# Substitutions in a minibinder against a SiaC family protein

The target is a SiaC family regulatory phosphoprotein domain-containing protein.

Target sequence: MENLVFNDLTIEVGEPVSGKIRLDWKGKSNDRQPRKILDPFFVTICDAAKEMQSAIEMHFEDLEYFNSSTITAIIQLIQDLRNKQVPLEIVYDQTMKWQKLSFDALKIFEKKQEGLLKISAIE

Starting binder sequence: FDNIPLEDVLDQMFTLLKFAVVESGDPELRAAFDEARRTGSGRDTIRAYRILMGGRNAEYYDYLERQA

Folding the sequences together gives this model.
């Protein structure tokens, strides 16, 4: 599977290990309409995860910034993966206040996902 | 704290609140969000976000209010 490279954003796709497709977000997501690029990419990753019976593990600890439009794209992905029964794990750096702000709030989605969503902080 | 402009933080908070109101179904959160939407006030957005977070991270929100 190919990495996403779009403007200042890179999402590196790792080779599947232990039933997980690892995505590492890097750089900055500043585009006003990131879903035009992100949504087709996420469809590809989701289809691969379903075919391989794998989870998706998204890592944000190397990401410098994302805007509110990117938050919308991530929330839509969370909801889409729930509907498709694809497990999603999110790892963020809680020492970065902007990441803590967003990802702590996103934990509200964990309750209705019945184990399909896990959001974990690191230091 | 981070060097992210206050306007960007408020936009992120407002976006997260919009989805959290629907996901939670919490009438107190919805009322606070509706007030923030009506006034367009950064302080009202922060107030609603404090309700969402249940008192966690209060020091950061105090900092943001001083910037507002």
């Amino acid at each position: 599977m190919e990495n996403l490279v779009f403007n200042d954003l890179t999402i590196e796709v790792g080779e599947p290990v232990s039933g997980k497709i690892r995505l590492d977000w890097k750089g900055k997501s500043n585009d006003r309409q990131p879903r035009k690029i992100l949504d087709p990419f996420f469809v590809t990753i989701c289809d691969a995860a379903k075919e391989m019976q794998s989870a998706i593990e998204m890592h944000f600890e190397d990401l410098e910034y994302f805007n509110s439009s990117t938050i919308t794209a991530i929330i839509q992905l969370i909801q889409d993966l729930r509907n498709k029964q694809v497990p999603l794990e999110i790892v963020y750096d809680q020492t970065m206040k902007w990441q803590k702000l967003s990802f702590d709030a996103l934990k509200i989605f964990e309750k209705k996902q019945e184990g399909l969503l896990k959001i974990s902080a690191i230091e | 704290f981070d060097n992210i402009p206050l306007e960007d933080v408020l936009d992120q908070m407002f976006t997260l609140l919009k989805f959290a109101v629907v996901e939670s179904g919490d009438p107190e959160l919805r009322a606070a969000f509706d007030e923030a939407r009506r006034t367009g006030s950064g302080r009202d957005t922060i107030r609603a976000y404090r309700i969402l977070m249940g008192g966690r991270n209060a020091e950061y929100y105090d900092y943001l209010e001083r910037q507002a």

Every structure and outcome described here is a computed prediction, not an experimental measurement.

## Step 1: F19D

The model predicts impaired binding for F19D. Phe19, in the binder's first helix, rests against target Thr72 and Ile75, whereas aspartate reaches only Ile75. The likely cost is holding a carboxylate, which needs water or a polar partner, against a hydrocarbon side chain. The starting design remains the parent sequence, on which the next substitution is made.

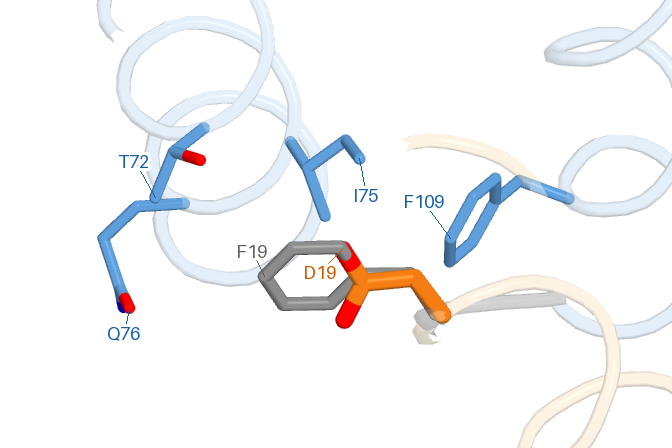
F19D beside target Thr72, Ile75 and Phe109, with the old side chain gray, the new one orange and target residues blue. Here and below, any dashes link polar atoms that lie close in one sampled model; the text goes by what most predictions agree on, which may be fewer bonds.

## Step 2: Y60W

Against the parent sequence, Y60W is predicted to be equivalent. Tyr60, in binder helix 4, lies against target Lys97, and the larger indole extends to Lys100 as well. Elsewhere, binder Asp11 gains a hydrogen bond to target Ser68 while binder Asp8 loses its bond to target Tyr65. These and other shifts may cancel, and Tyr60 stays.

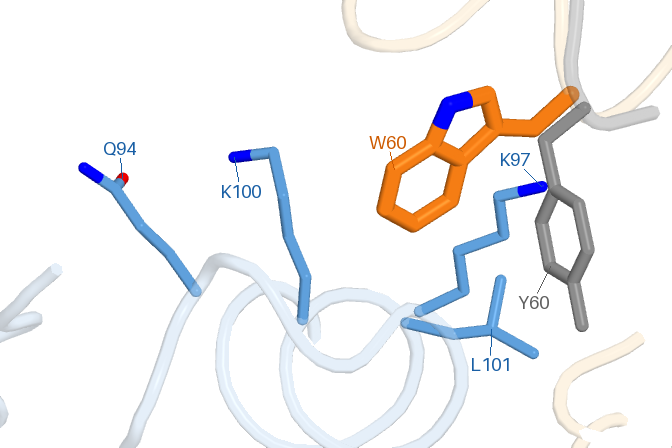
Y60W with target Gln94, Lys97, Lys100 and Leu101.

## Step 3: Q12F

Introduced into the parent sequence, Q12F produces a loss in predicted binding. Gln12, in binder helix 1, hydrogen-bonds to the backbone of target Phe66 and touches Ile71. Phenylalanine spreads across target Phe66, Asn67, Ser68, Ile71, Trp98 and Ser102, but its ring cannot make that bond. Binder Asp2 and Asp8 also lose hydrogen bonds to the target. Broader contact seems a poor trade for polar pairing here, and the substitution is dropped.

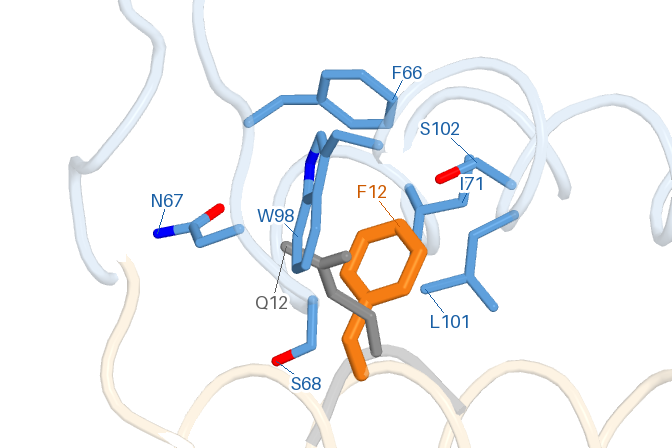
Q12F among target Phe66, Asn67, Ser68, Ile71, Trp98 and Ser102.

## Step 4: F19I

For F19I, the model indicates impaired binding. Isoleucine keeps the contact with target Ile75 and exchanges Thr72 for Phe109. Nearby, binder Thr15 loses target Ile71, and binder Glu23 meets target Lys112 through a salt bridge in place of a backbone hydrogen bond. The contacts give no clear cause, though a β-branched side chain may sit awkwardly at this point in the helix. Phe19 is retained.

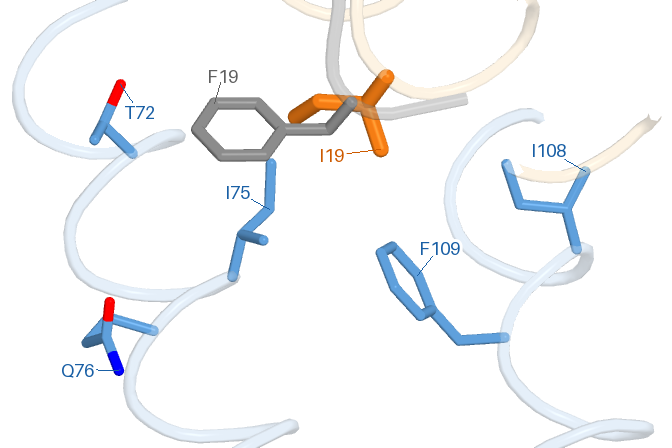
F19I near target Thr72, Ile75, Ile108 and Phe109.

## Step 5: L16T

Compared with the parent sequence, L16T is equivalent in computed binding. Leu16, in binder helix 1, nestles among target Ile71, Ser102, Ala105 and Leu106, while the shorter threonine only grazes Ile71, Ala105 and Leu106. One might expect a penalty, but binder Tyr49 now reaches target Ala105 and binder Leu52 reaches target Ile108, which may compensate. The parent sequence keeps Leu16.

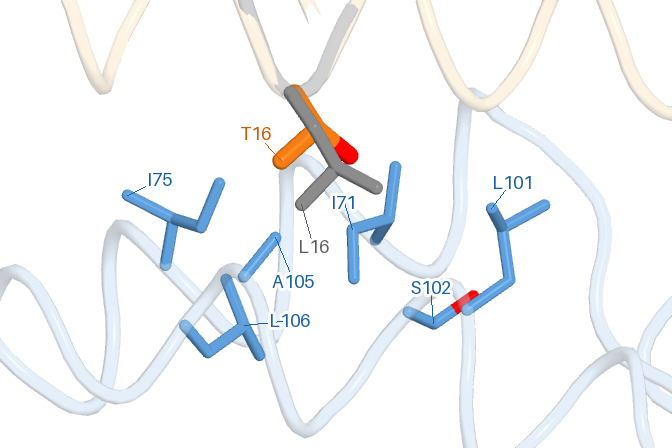
L16T facing target Ile71, Ser102, Ala105 and Leu106.

## Step 6: Q12N

Placed in the parent sequence, Q12N produces a gain in predicted binding. Asparagine, a methylene shorter than glutamine, preserves the hydrogen bond to the backbone of target Phe66 and the contact with Ile71. It adds a bond to the backbone of target Ser68 and lies against Asn67.

The shorter amide probably matches the spacing of this stretch of main chain better. Backbone groups have little freedom to move toward a partner, so a side chain's reach can matter as much as its chemistry. There are shifts elsewhere too, with target Ala105 now meeting binder Tyr49 and Leu52 instead of Leu16. Q12N is carried forward.

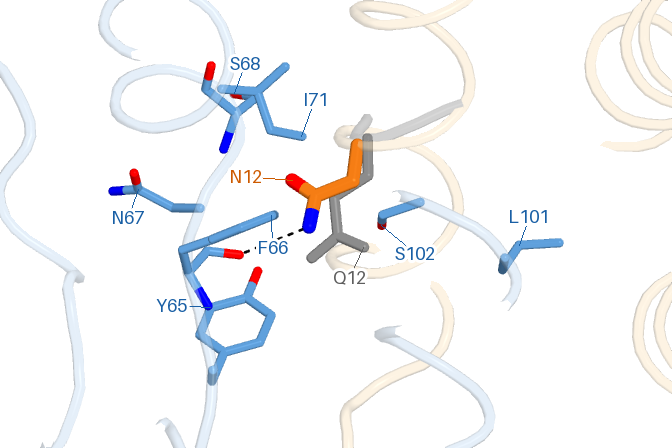
Q12N alongside target Tyr65, Phe66, Asn67, Ser68 and Ile71.

## Step 7: F19A

Modelled binding is unaltered by F19A. Alanine gives up the ring's contact with target Thr72 but touches Ile75 and Phe109. The aromatic ring thus appears dispensable, which suggests that aspartate and isoleucine suffer for what they introduce, plausibly charge and branching, more than for what they remove. Phe19 stays.

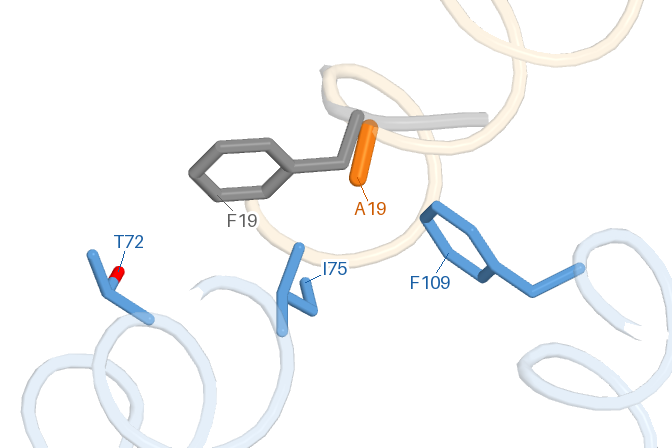
F19A with target Thr72, Ile75 and Phe109.

## Step 8: Y61D

Relative to the parent sequence, Y61D is predicted to bind more weakly. Tyr61, in binder helix 4, leans on target Leu101, and aspartate makes no lasting contact with the target. A short, charged side chain presumably leaves that leucine less well covered. The substitution is not kept.

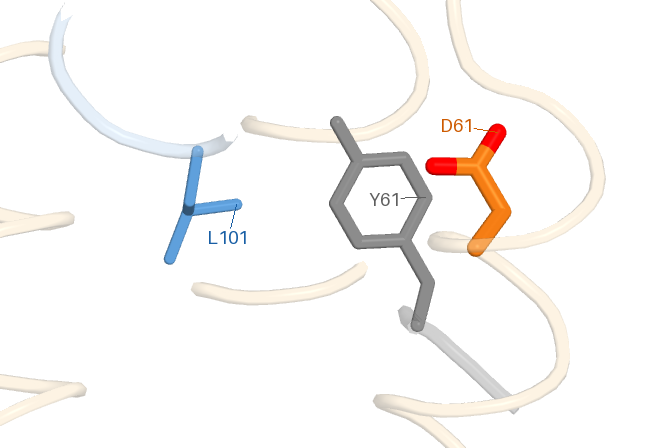
Y61D and target Leu101.

## Step 9: D11Y

In the parent sequence, D11Y produces no net change in predicted binding. Asp11, in binder helix 1, only brushes target Ser68, and tyrosine makes fuller contact with it, while binder Asn57 loses touch with target Lys100. Laying a ring against a small polar residue may simply offer little. Asp11 remains.

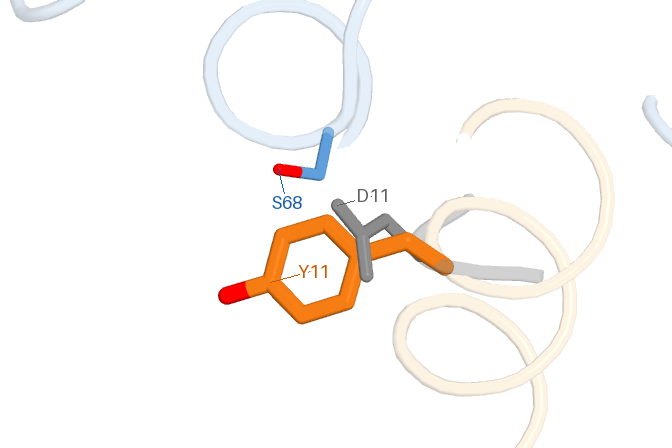
D11Y next to target Ser68.

## Step 10: V9T

The model predicts improved binding for V9T. Val9, in binder helix 1, makes glancing contact with target Leu101, and threonine sits just as lightly against both Leu101 and Tyr65. Replacing a methyl with a hydroxyl preserves the shape and may suit a partly exposed position near the tyrosine.

The local contacts explain little, however, and the effect could be indirect. Binder Leu16 regains target Ala105 and binder Tyr60 reaches target Leu101, while binder Phe1 and Asp2 shed contacts. V9T joins Q12N in the parent sequence.

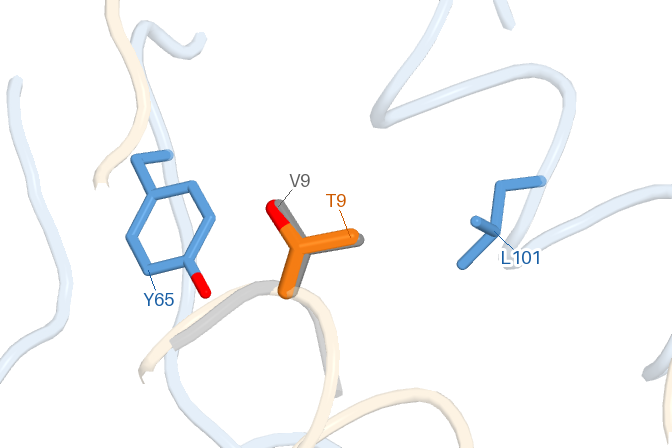
V9T with target Tyr65 and Leu101.

## Step 11: F14T

Set against the parent sequence, F14T is computed to be equivalent. Position 14 is in binder helix 1, but neither phenylalanine nor threonine engages the target consistently. That probably explains why such a change in size and polarity is tolerated. Phe14 is retained.

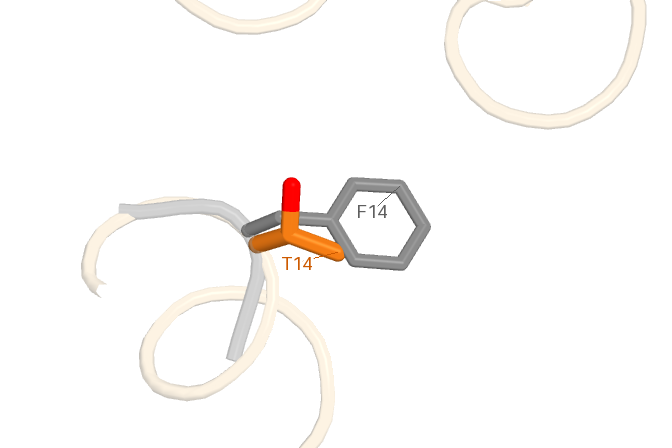
F14T, with no target residue close enough to be drawn.

## Step 12: N12H

Introduced into the parent sequence, N12H produces a loss in modelled binding. In this background, binder Asn12 hydrogen-bonds to target Tyr65 as well as to the backbones of Phe66 and Ser68. Histidine keeps the bonds to target Tyr65 and Phe66, adds one to Ser102 and touches more of the loop, but loses the Ser68 backbone bond.

Of the residues tried here, only asparagine makes that bond, so it may be what sets the small amide apart, although the bulk of a ring could also count against histidine. Asn12 stays.

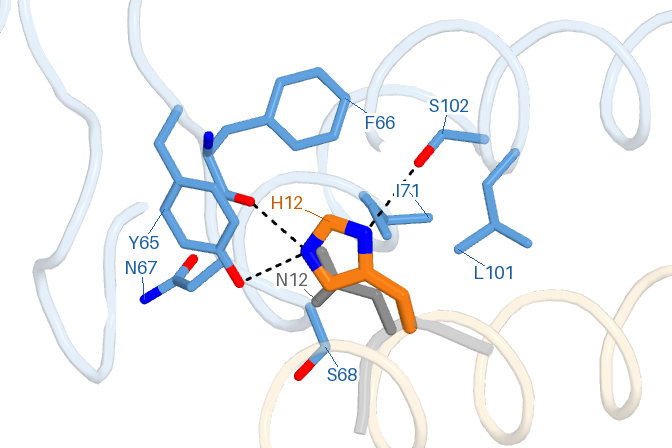
N12H among target Tyr65, Phe66, Asn67, Ser68, Ile71 and Ser102.

## Step 13: F1M

For F1M, the prediction is unaltered binding. Phe1, in the binder's N-terminal loop, rests on target Lys97. Methionine finds no stable partner, while binder Ile4 picks up target Trp98. The first residue seems to contribute little that cannot be made up nearby, and Phe1 is kept.

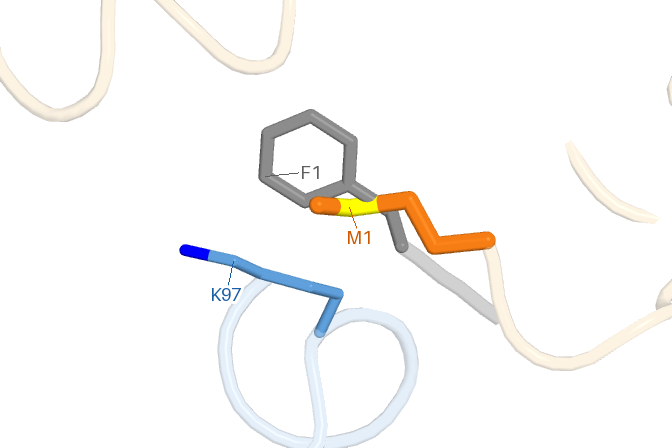
F1M near target Lys97.

## Step 14: Y61L

Versus the parent sequence, Y61L is predicted to bind more strongly. By now binder Tyr61 only skims target Leu101, and leucine settles against it. In addition, binder Ile4 meets target Trp98, binder Met53 meets target Ala105, and binder Arg56 hydrogen-bonds to the backbone of target Asp104.

Taken with the aspartate result, this suggests that position 61 benefits from close nonpolar contact, which leucine supplies more readily than a long, rigid phenol. Y61L is carried forward with Q12N and V9T.

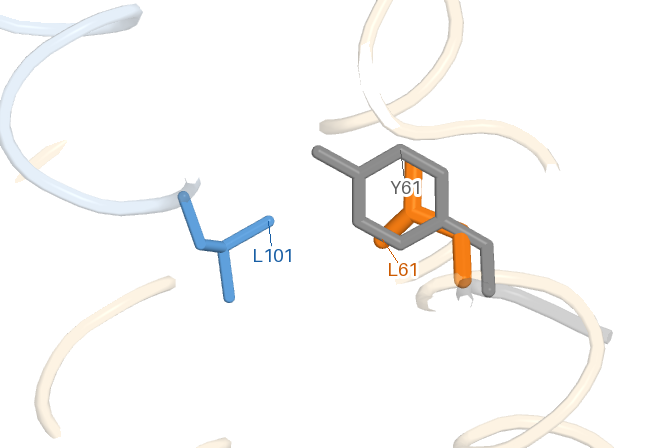
Y61L beside target Leu101.

## Step 15: Y60Q

Made in the parent sequence, Y60Q produces no net change in computed binding. Binder Tyr60 spans target Lys97 and Leu101, and glutamine retains only Lys97. Binder Asn57 also loses target Lys100, and binder Arg56 comes near the like charge of target Lys107, without evident cost. With tryptophan tolerated earlier, position 60 looks permissive. Tyr60 remains.

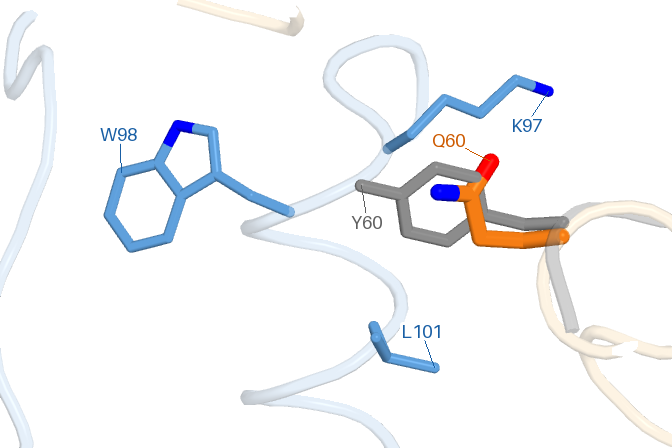
Y60Q with target Lys97, Trp98 and Leu101.

## Step 16: R56K

The model reports unaltered binding for R56K. Arg56, in the loop between binder helices 3 and 4, hydrogen-bonds to the backbone of target Asp104. Lysine keeps the positive charge but only grazes target Lys100 and Asp104. The bond therefore seems to be worth little, and is unlikely to be the main source of the predicted gain from Y61L. Arg56 stays.

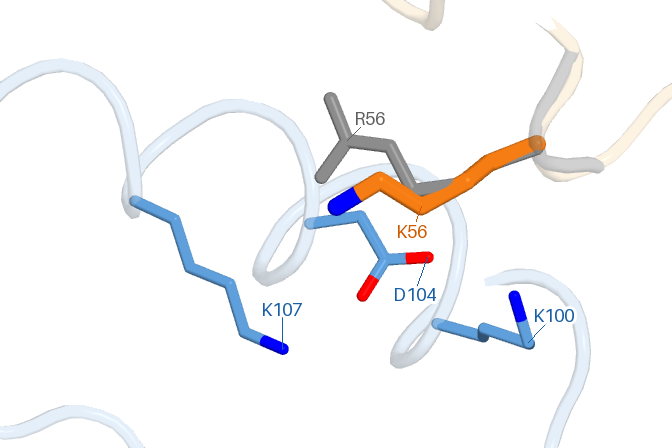
R56K near target Lys100, Asp104 and Lys107.

## Step 17: F19H

Against the parent sequence, F19H is equivalent in predicted binding. Histidine stays in contact with target Ile75 and lets go of Thr72. Like alanine, it is unbranched at the β-carbon and can be neutral, which fits the earlier reading of this position. The parent sequence is unchanged.

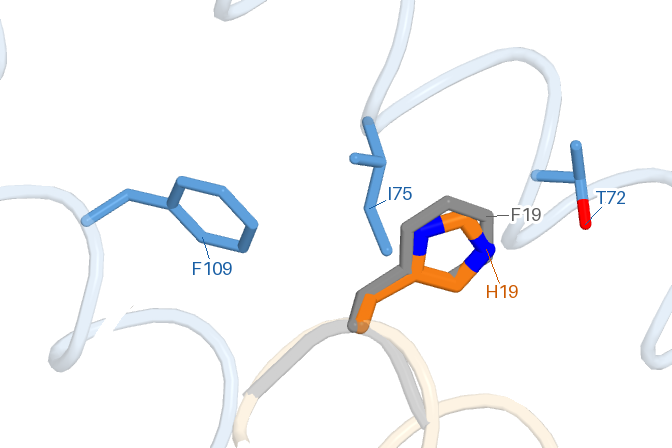
F19H with target Thr72, Ile75 and Phe109.

## What this target wants from a binder

The best design of the series carries V9T, Q12N and Y61L. It is predicted to bind far better than the starting design, and its interface is modelled with confidence.

Final binder sequence: FDNIPLEDTLDNMFTLLKFAVVESGDPELRAAFDEARRTGSGRDTIRAYRILMGGRNAEYLDYLERQA

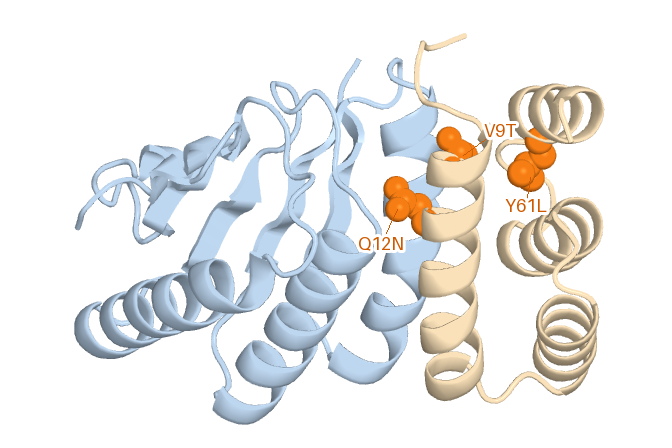
The whole final complex, with the target pale blue, the binder pale orange and the side chains that differ from the start as orange spheres.

The predictions favor a binder that combines precise hydrogen bonding around target Tyr65 to Ser68 with nonpolar cover for the neighbouring helices. Binder position 12 does best with asparagine, whose short amide reaches the backbones of target Phe66 and Ser68. Position 61 does best with leucine, which joins binder Met13, Tyr49 and Tyr60 around target Leu101. At position 9, threonine is preferred to valine, for reasons that are less clear.

Binder Leu16, Leu52 and Met53 gather around target Ala105, and binder Glu23 and Ser24 lie against target Ile108. Of these, only Leu16 is varied, and it tolerates threonine. Binder positions 1, 11, 14, 56 and 60 likewise accept the substitutions tried, and position 19 takes phenylalanine, alanine or histidine about equally well.

The predictions argue against phenylalanine or histidine at binder position 12, aspartate at 19 or 61, where it faces nonpolar target side chains, and isoleucine at 19. Overall, they favor side chains of suitable length and polarity over those that merely touch more of the target.